Interviewer: The target is a bacterial DUF488 family protein: MTDFRVKRIYEAPSADDGLRVLVDRLWPRGMSKVRAHLVLWEKELTPSSELRSSFHHGEITYEEFAHRYRQELKASHAAENFVAGLSAATVTLLTAVSDEEHSHIPVLLAALEAASSTAT

The starting minibinder is: QSKYQYLKSKGQEYLRKIESGEMSEEELEELIEELEEEDEEYYYEDENDPKLQMYQAYYMYKYLKQQQ

Modelled complex:
């Protein structure tokens, strides 16, 4: 069963991070390829551009954003597909967002943990 | 083939070459350093950018080596 962790990409990489996976749709501002120590960039795990834009522009609430993002992940099977190909003990999800609790991260983390439970 | 499996195969290729002596770690690090010298753009990266994929393969190699 994979241990999923979350870090802001601007934090220093650690050997304990395991597989480092970027889960933002856009490359983080001010982040170089060398500094990122990035193994995977998984855009398929992120909200659609349309959904992200609606939330970013204040057109929908966070609750509506989270609900629609869950539906996107369910329809695409993105979390299950990612976990099915994976053979890592630890995965660290990397993001540039500062307000993690009101972002895509809690929804994505729950989906990945659920997919990992079912795969075992 | 998933992105993970593709990059894993590239990382395993580097691991094999270094273990066999076909390549040294210094040679691999020089390849990566040359990419850094050529890359002046931090703001936008295409996930299919070959230079980004070389960094990803390198960090996959380091991850796989650590698992040994």
């Amino acid at each position: 069963m994979t241990d999923f962790r979350v870090k802001r990409i601007y934090e220093a990489p650690s050997a304990d991070d395991g597989l480092r996976v970027l889960v933002d749709r856009l490359w983080p501002r001010g982040m170089s390829k060398v500094r990122a120590h990035l193994v995977l960039w998984e855009k398929e795990l992120t909200p659609s551009s349309e959904l992200r834009s609606s939330f970013h522009h204040g057109e929908i609430t966070y609750e509506e954003f989270a609900h629609r993002y869950r539906q996107e992940l369910k329809a695409s099977h993105a979390a299950e597909n990612f976990v099915a190909g994976l053979s890592a003990a630890t995965v660290t999800l990397l993001t540039a967002v500062s307000d993690e609790e009101h972002s895509h991260i809690p929804v994505l983390l729950a989906a990945l943990e659920a997919a990992s439970s079912t795969a075992t | 083939q998933s992105k993970y499996q593709y990059l894993k195969s590239k990382g395993q290729e580097y691991l094999r070459k270094i273990e066999s002596g076909e390549m040294s770690e210094e040679e691999l690090e020089e390849l990566i350093e040359e990419l850094e010298e050529e890359d002046e753009e931090y703001y936008y990266e295409d996930e299919n950018d070959p230079k980004l994929q070389m960094y990803q393969a390198y960090y996959m190699y380091k991850y796989l080596k650590q698992q040994q």

Designer: All structures and binding effects discussed here are predicted, not measured.

Interviewer: Binder Tyr55 rests against target Lys33 and Val34, and Tyr63 against Gly18 and Leu19. What does Y55R/Y63S do?

Designer: It brings a large predicted loss, with no reliable pose. Removing two aromatic rings probably strips away useful packing.

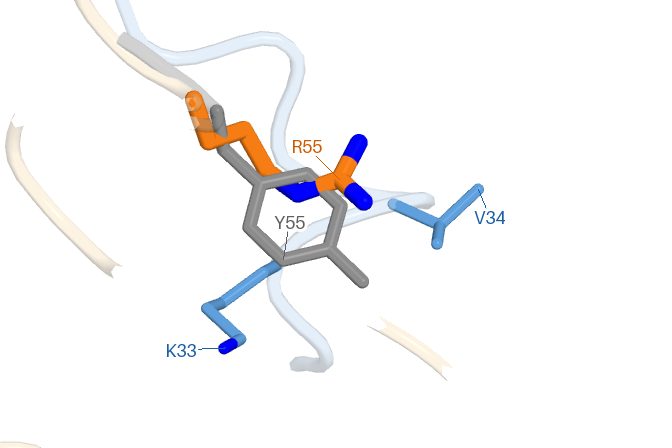
Y55R beside target Lys33 and Val34, with the old side chain gray, the new orange and target residues blue. Dashes in these pictures mark polar contacts in a single prediction; the text goes by what most predictions agree on, which may be fewer bonds.

Interviewer: And Y4L/E47L? Tyr4 touches target Leu19, Leu40, Gly85 and Leu86 and hydrogen-bonds to Ser87. Glu47 meets target Trp41 and pairs with Lys43, near Glu44.

Designer: A predicted loss, with uncertain placement. Leucine can make neither polar interaction, which may explain it.

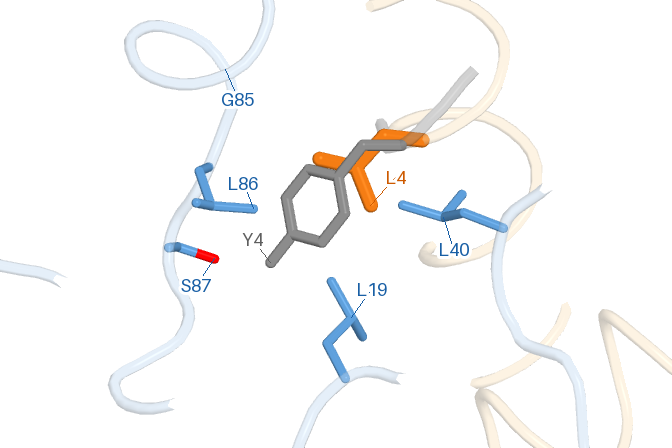
Y4L among target Leu19, Leu40, Leu86 and Ser87.

Interviewer: L52M/M60I changes Leu52, against target Trp27, Lys33 and Trp41, and Met60, against Leu19 and Val39.

Designer: The predicted loss is large, and no convincing pose emerges. Both substitutions stay hydrophobic, so shape probably matters.

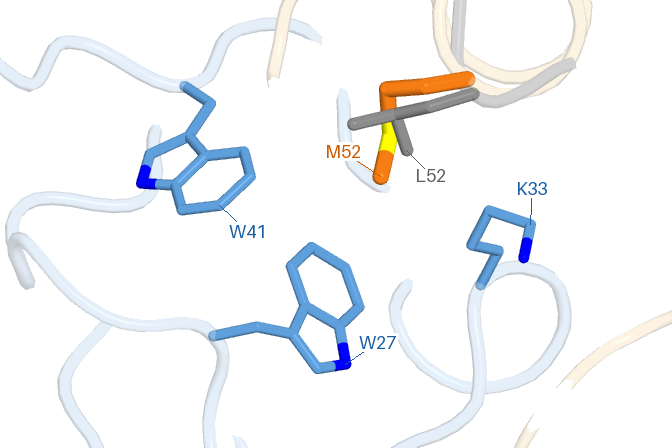
L52M beside target Trp27, Lys33 and Trp41.

Interviewer: What about L7F/D39E/Y55V/Y59N? Leu7 grazes target Val39 and Leu40, Asp39 pairs with Lys33, Tyr55 covers Lys33 and Val34, and Tyr59 touches His37 and bonds to Val34's backbone.

Designer: A predicted gain makes this the working design. Phe7 packs against target Leu40, Glu39 hydrogen-bonds to Ser32, Val55 keeps both neighbours, and Asn59 bonds to Leu38's backbone. Fuller packing and new hydrogen bonds may share the credit.

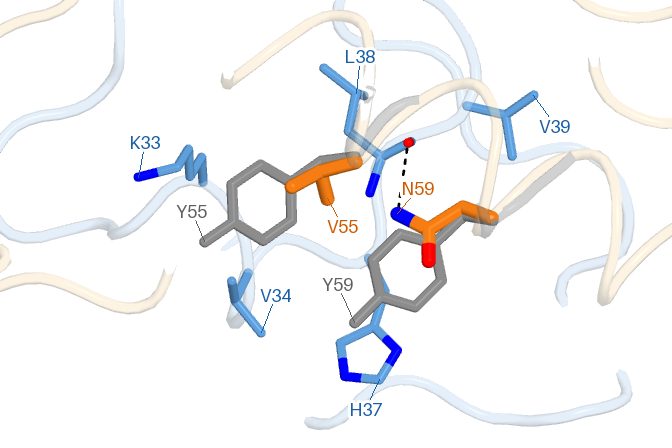
Y59N and Y55V with target Lys33, Val34, His37 and Leu38.

Interviewer: In Y4W/Q5Y/F7Y/E36L, Tyr4 and Gln5 start out bonded to the target backbone at Ser87 and Gly85. Phe7 touches target Leu40, and Glu36 touches Val34.

Designer: That gives a predicted loss. Packing largely survives and Trp4 bonds to target Gly85, but both original hydrogen bonds disappear, a possible cause.

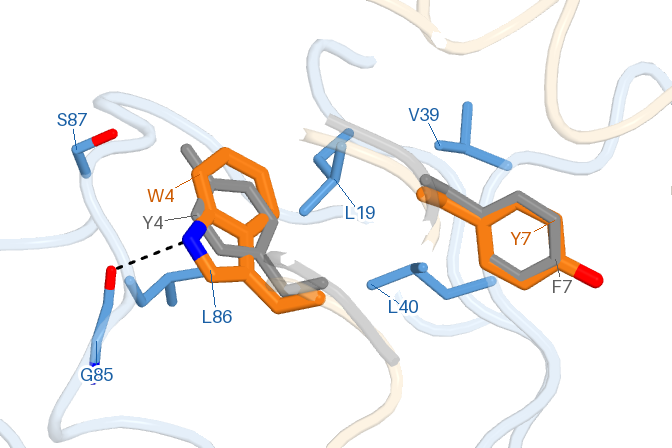
Y4W and F7Y near target Leu19, Leu40, Gly85 and Ser87.

Interviewer: And K3N/Y44W/Q56L/M60I? Lys3 bonds to target Trp41's backbone and pairs with Glu44. Tyr44 touches target Trp27 and Lys33, Gln56 bonds to Val39's backbone, and Met60 covers Leu19 and Val39.

Designer: A large predicted loss. Asn3 bonds to target Glu42 instead, Leu56 cannot hydrogen-bond through its side chain, and Trp44 and Ile60 pack less. Losing the backbone anchors probably contributes.

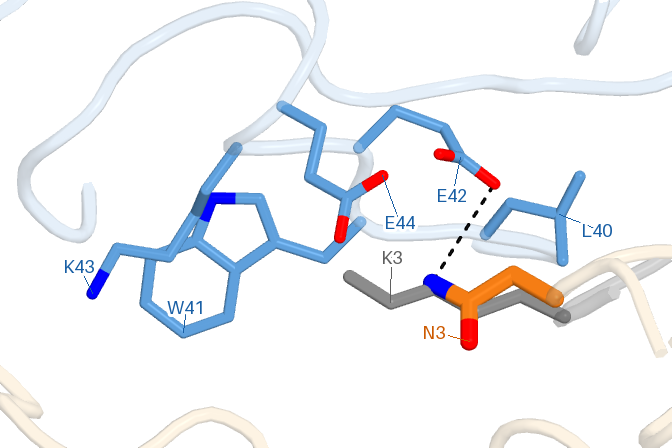
K3N beside target Trp41, Glu42 and Glu44.

Interviewer: Y44S/Q56L revisits the contacts with target Trp27, Lys33 and Val39.

Designer: The result is a predicted loss. Ser44 disengages, while Leu56 touches target Leu38 and Val39 without the hydrogen bond. Either could be responsible.

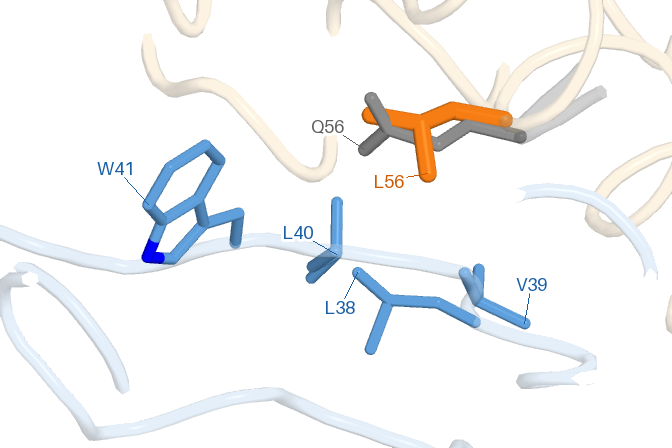
Q56L beside target Leu38 and Val39.

Interviewer: What of S2T/K51D? Ser2 has no lasting contact, and Lys51 lies against target Lys33.

Designer: Predicted binding is essentially unchanged. Thr2 brushes target Asn81 and Asp51 still touches Lys33, forming no salt bridge, which may be why reversing the charge adds little.

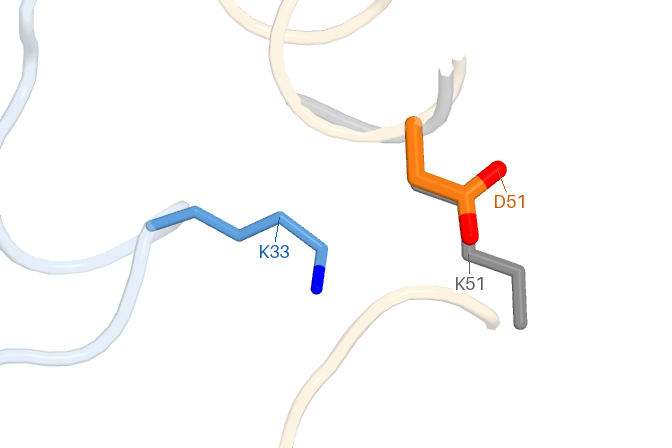
K51D beside target Lys33.

Interviewer: I32H/E39A replaces Ile32, on target Val34, and Glu39, bonded to target Ser32.

Designer: The prediction holds about level. Both contacts vanish, suggesting they are dispensable. The working design stays.

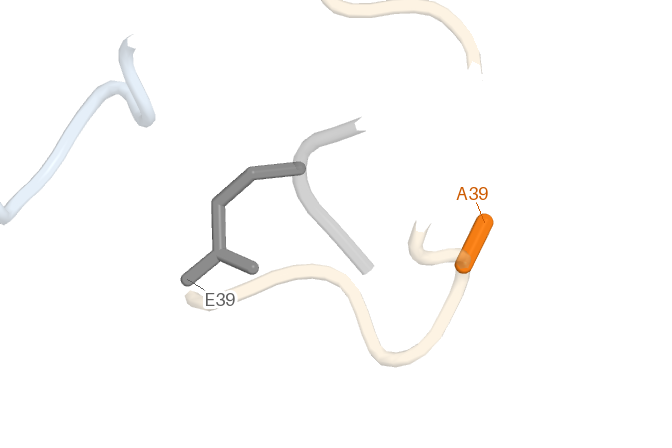
E39A, with the old binder laid onto the new pose and no target residue close enough to draw.

Interviewer: And S2T/E38M, where neither original residue steadily contacts the target?

Designer: This is a predicted gain, and both are carried forward. Thr2 only grazes target Asn81 and Ala84, and Met38 makes no lasting contact, so the contacts don't explain it.

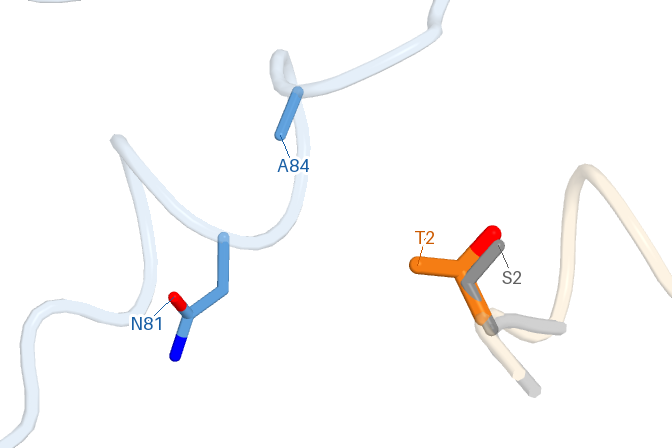
S2T near target Asn81 and Ala84.

Interviewer: Consider E39K/L52R/K62R/Y63S. Glu39 bonds along target Ser32 to Val34, Leu52 meets Trp27, Lys33 and Trp41, Lys62 brushes His37, and Tyr63 covers Gly18 and Leu19.

Designer: A large predicted loss follows, without a dependable pose. New positive charges near target Lys33 and lost hydrophobic packing are plausible causes.

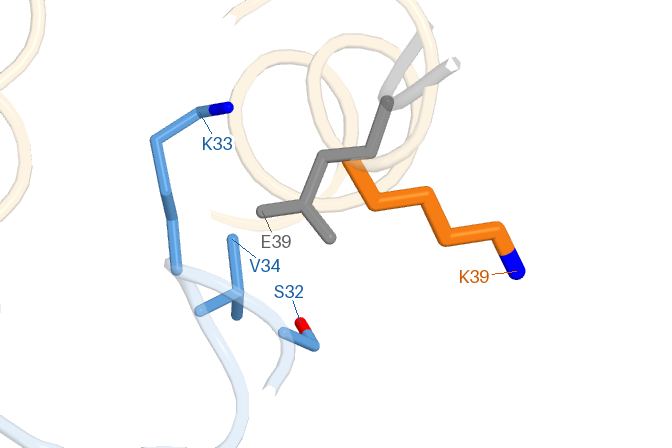
E39K laid onto the earlier pose, near target Ser32, Lys33 and Val34.

Interviewer: How about K51D/V55T? Lys51 now lacks a steady contact, and Val55 sits on target Val34.

Designer: It shows a predicted loss. Both new residues merely skim the target. Since K51D was tolerated earlier, polar threonine on a hydrophobic contact is the likelier cause.

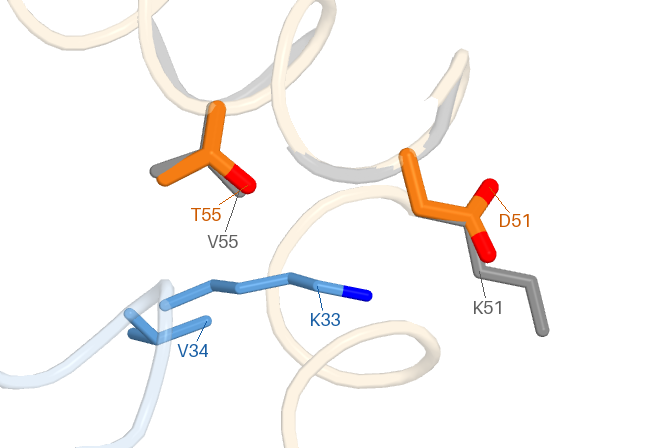
V55T and K51D beside target Lys33 and Val34.

Interviewer: K3Y/F7L alters Lys3, which holds target Trp41 and Glu44, and Phe7, on target Leu40.

Designer: The variant suffers a large predicted loss. Tyr3 only brushes target Leu40, and Leu7 shifts to Val39. Lysine's missing hydrogen bond and salt bridge probably matter.

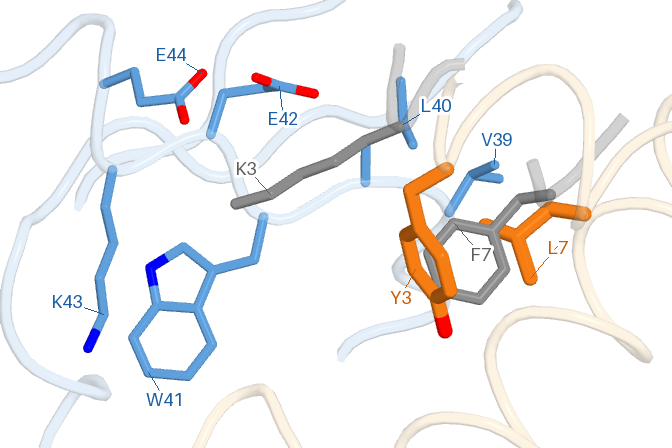
K3Y and F7L with target Val39, Leu40, Trp41 and Glu44.

Interviewer: And K8L/M54L? Lys8 hydrogen-bonds to target Ser87, while Met54 has no steady partner there.

Designer: A predicted gain, so both join the working design. Neither leucine steadily touches the target, leaving the gain unexplained by their contacts. They might stabilize the binder's helices.

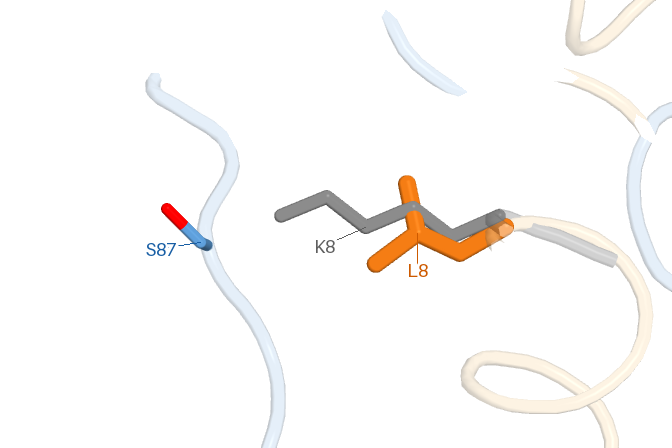
K8L near target Ser87.

Interviewer: E47Y/N59I replaces Glu47, against target Trp41 and Lys43, and Asn59, bonded to target Leu38's backbone.

Designer: Here the predicted loss is large and the pose uncertain. Isoleucine cannot supply that bond, and tyrosine may fit the binder's loop poorly.

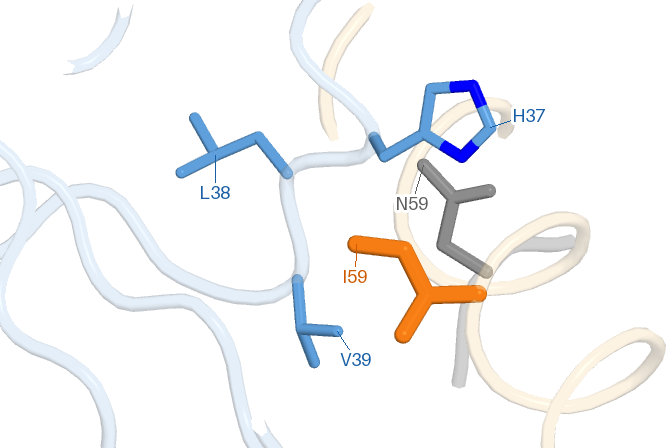
N59I laid onto the earlier pose, near target His37, Leu38 and Val39.

Interviewer: What about Y4F/Y44W/E45H/N59D? Tyr4 and Asn59 bond to the target backbone at Ser87 and Leu38, Glu45 pairs with target Lys33, and Tyr44 now has no stable contact.

Designer: Another large predicted loss. Phe4 keeps most of its packing and Trp44 meets target Trp27, but both hydrogen bonds and the salt bridge go. Packing apparently cannot replace them.

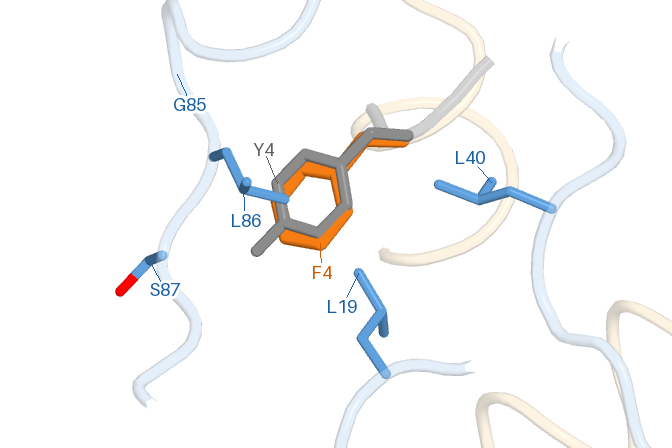
Y4F among target Leu19, Leu40, Leu86 and Ser87.

Interviewer: F7R/L52D changes Phe7, on target Leu40, and Leu52, on target Trp27, Lys33 and Trp41.

Designer: It produces a large predicted loss and no trustworthy pose. Burying charges against hydrophobic side chains is probably costly.

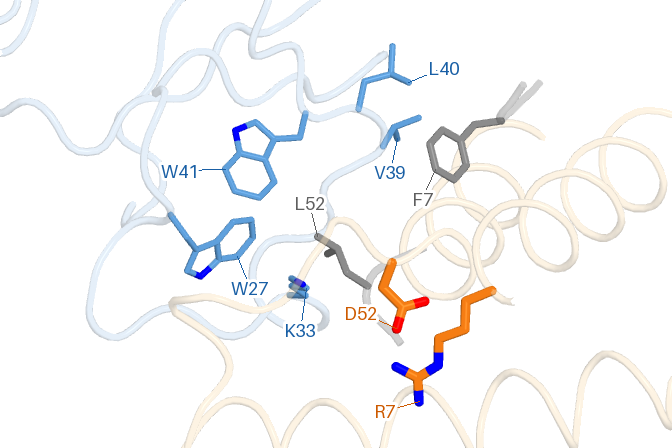
L52D and F7R near target Trp27, Lys33, Leu40 and Trp41.

Interviewer: And E47L/D49E? Glu47 rests on target Trp41 and Lys43, and Asp49 grazes Lys33.

Designer: The predicted loss is large. Leu47 moves to target Lys33, and Glu49 has no steady contact, suggesting the loop loses its seating.

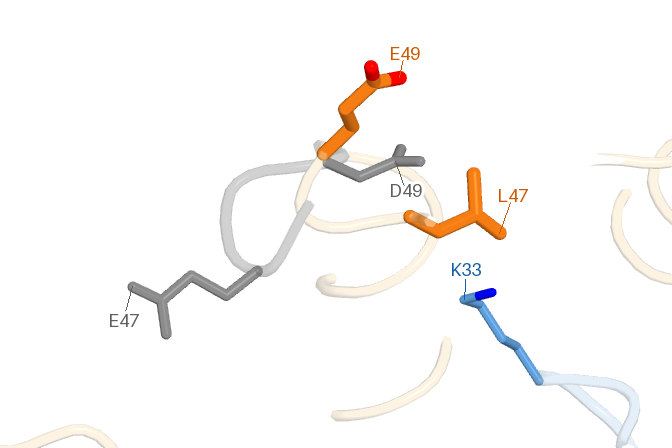
E47L and D49E near target Lys33, with the old binder laid onto the new pose.

Interviewer: Which design comes out best?

Designer: The one carrying S2T/L7F/K8L/E38M/D39E/M54L/Y55V/Y59N, a large predicted gain over the start, with a confidently modelled interface: QTKYQYFLSKGQEYLRKIESGEMSEEELEELIEELEEMEEEYYYEDENDPKLQLVQAYNMYKYLKQQQ

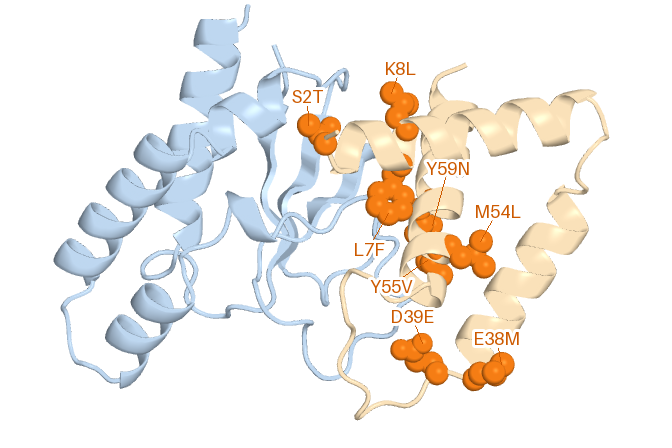
The final complex, target pale blue and binder pale orange, with side chains changed from the start as orange spheres.

Interviewer: What does this target want from a binder?

Designer: The predictions favor hydrogen bonds to its exposed backbone: binder Lys3 to target Trp41, Tyr4 to Ser87, Gln56 to Val39 and Asn59 to Leu38. Around these they favor fitted hydrophobic packing: binder Leu52 on target Trp27 and Trp41, Phe7 on Leu40, Val55 on Val34, and Tyr4, Met60 and Tyr63 on Leu19. Charges are complementary, with binder Lys3 by target Glu44, Glu45 by Lys33 and Glu47 by Lys43.

They disfavor charge at binder positions 7 and 52, nonpolar or aromatic replacements for Glu47, and removal of the backbone-bonding groups, while positions 32, 39 and 51 appear more forgiving. Because substitutions always come in groups, each single-position preference remains an inference.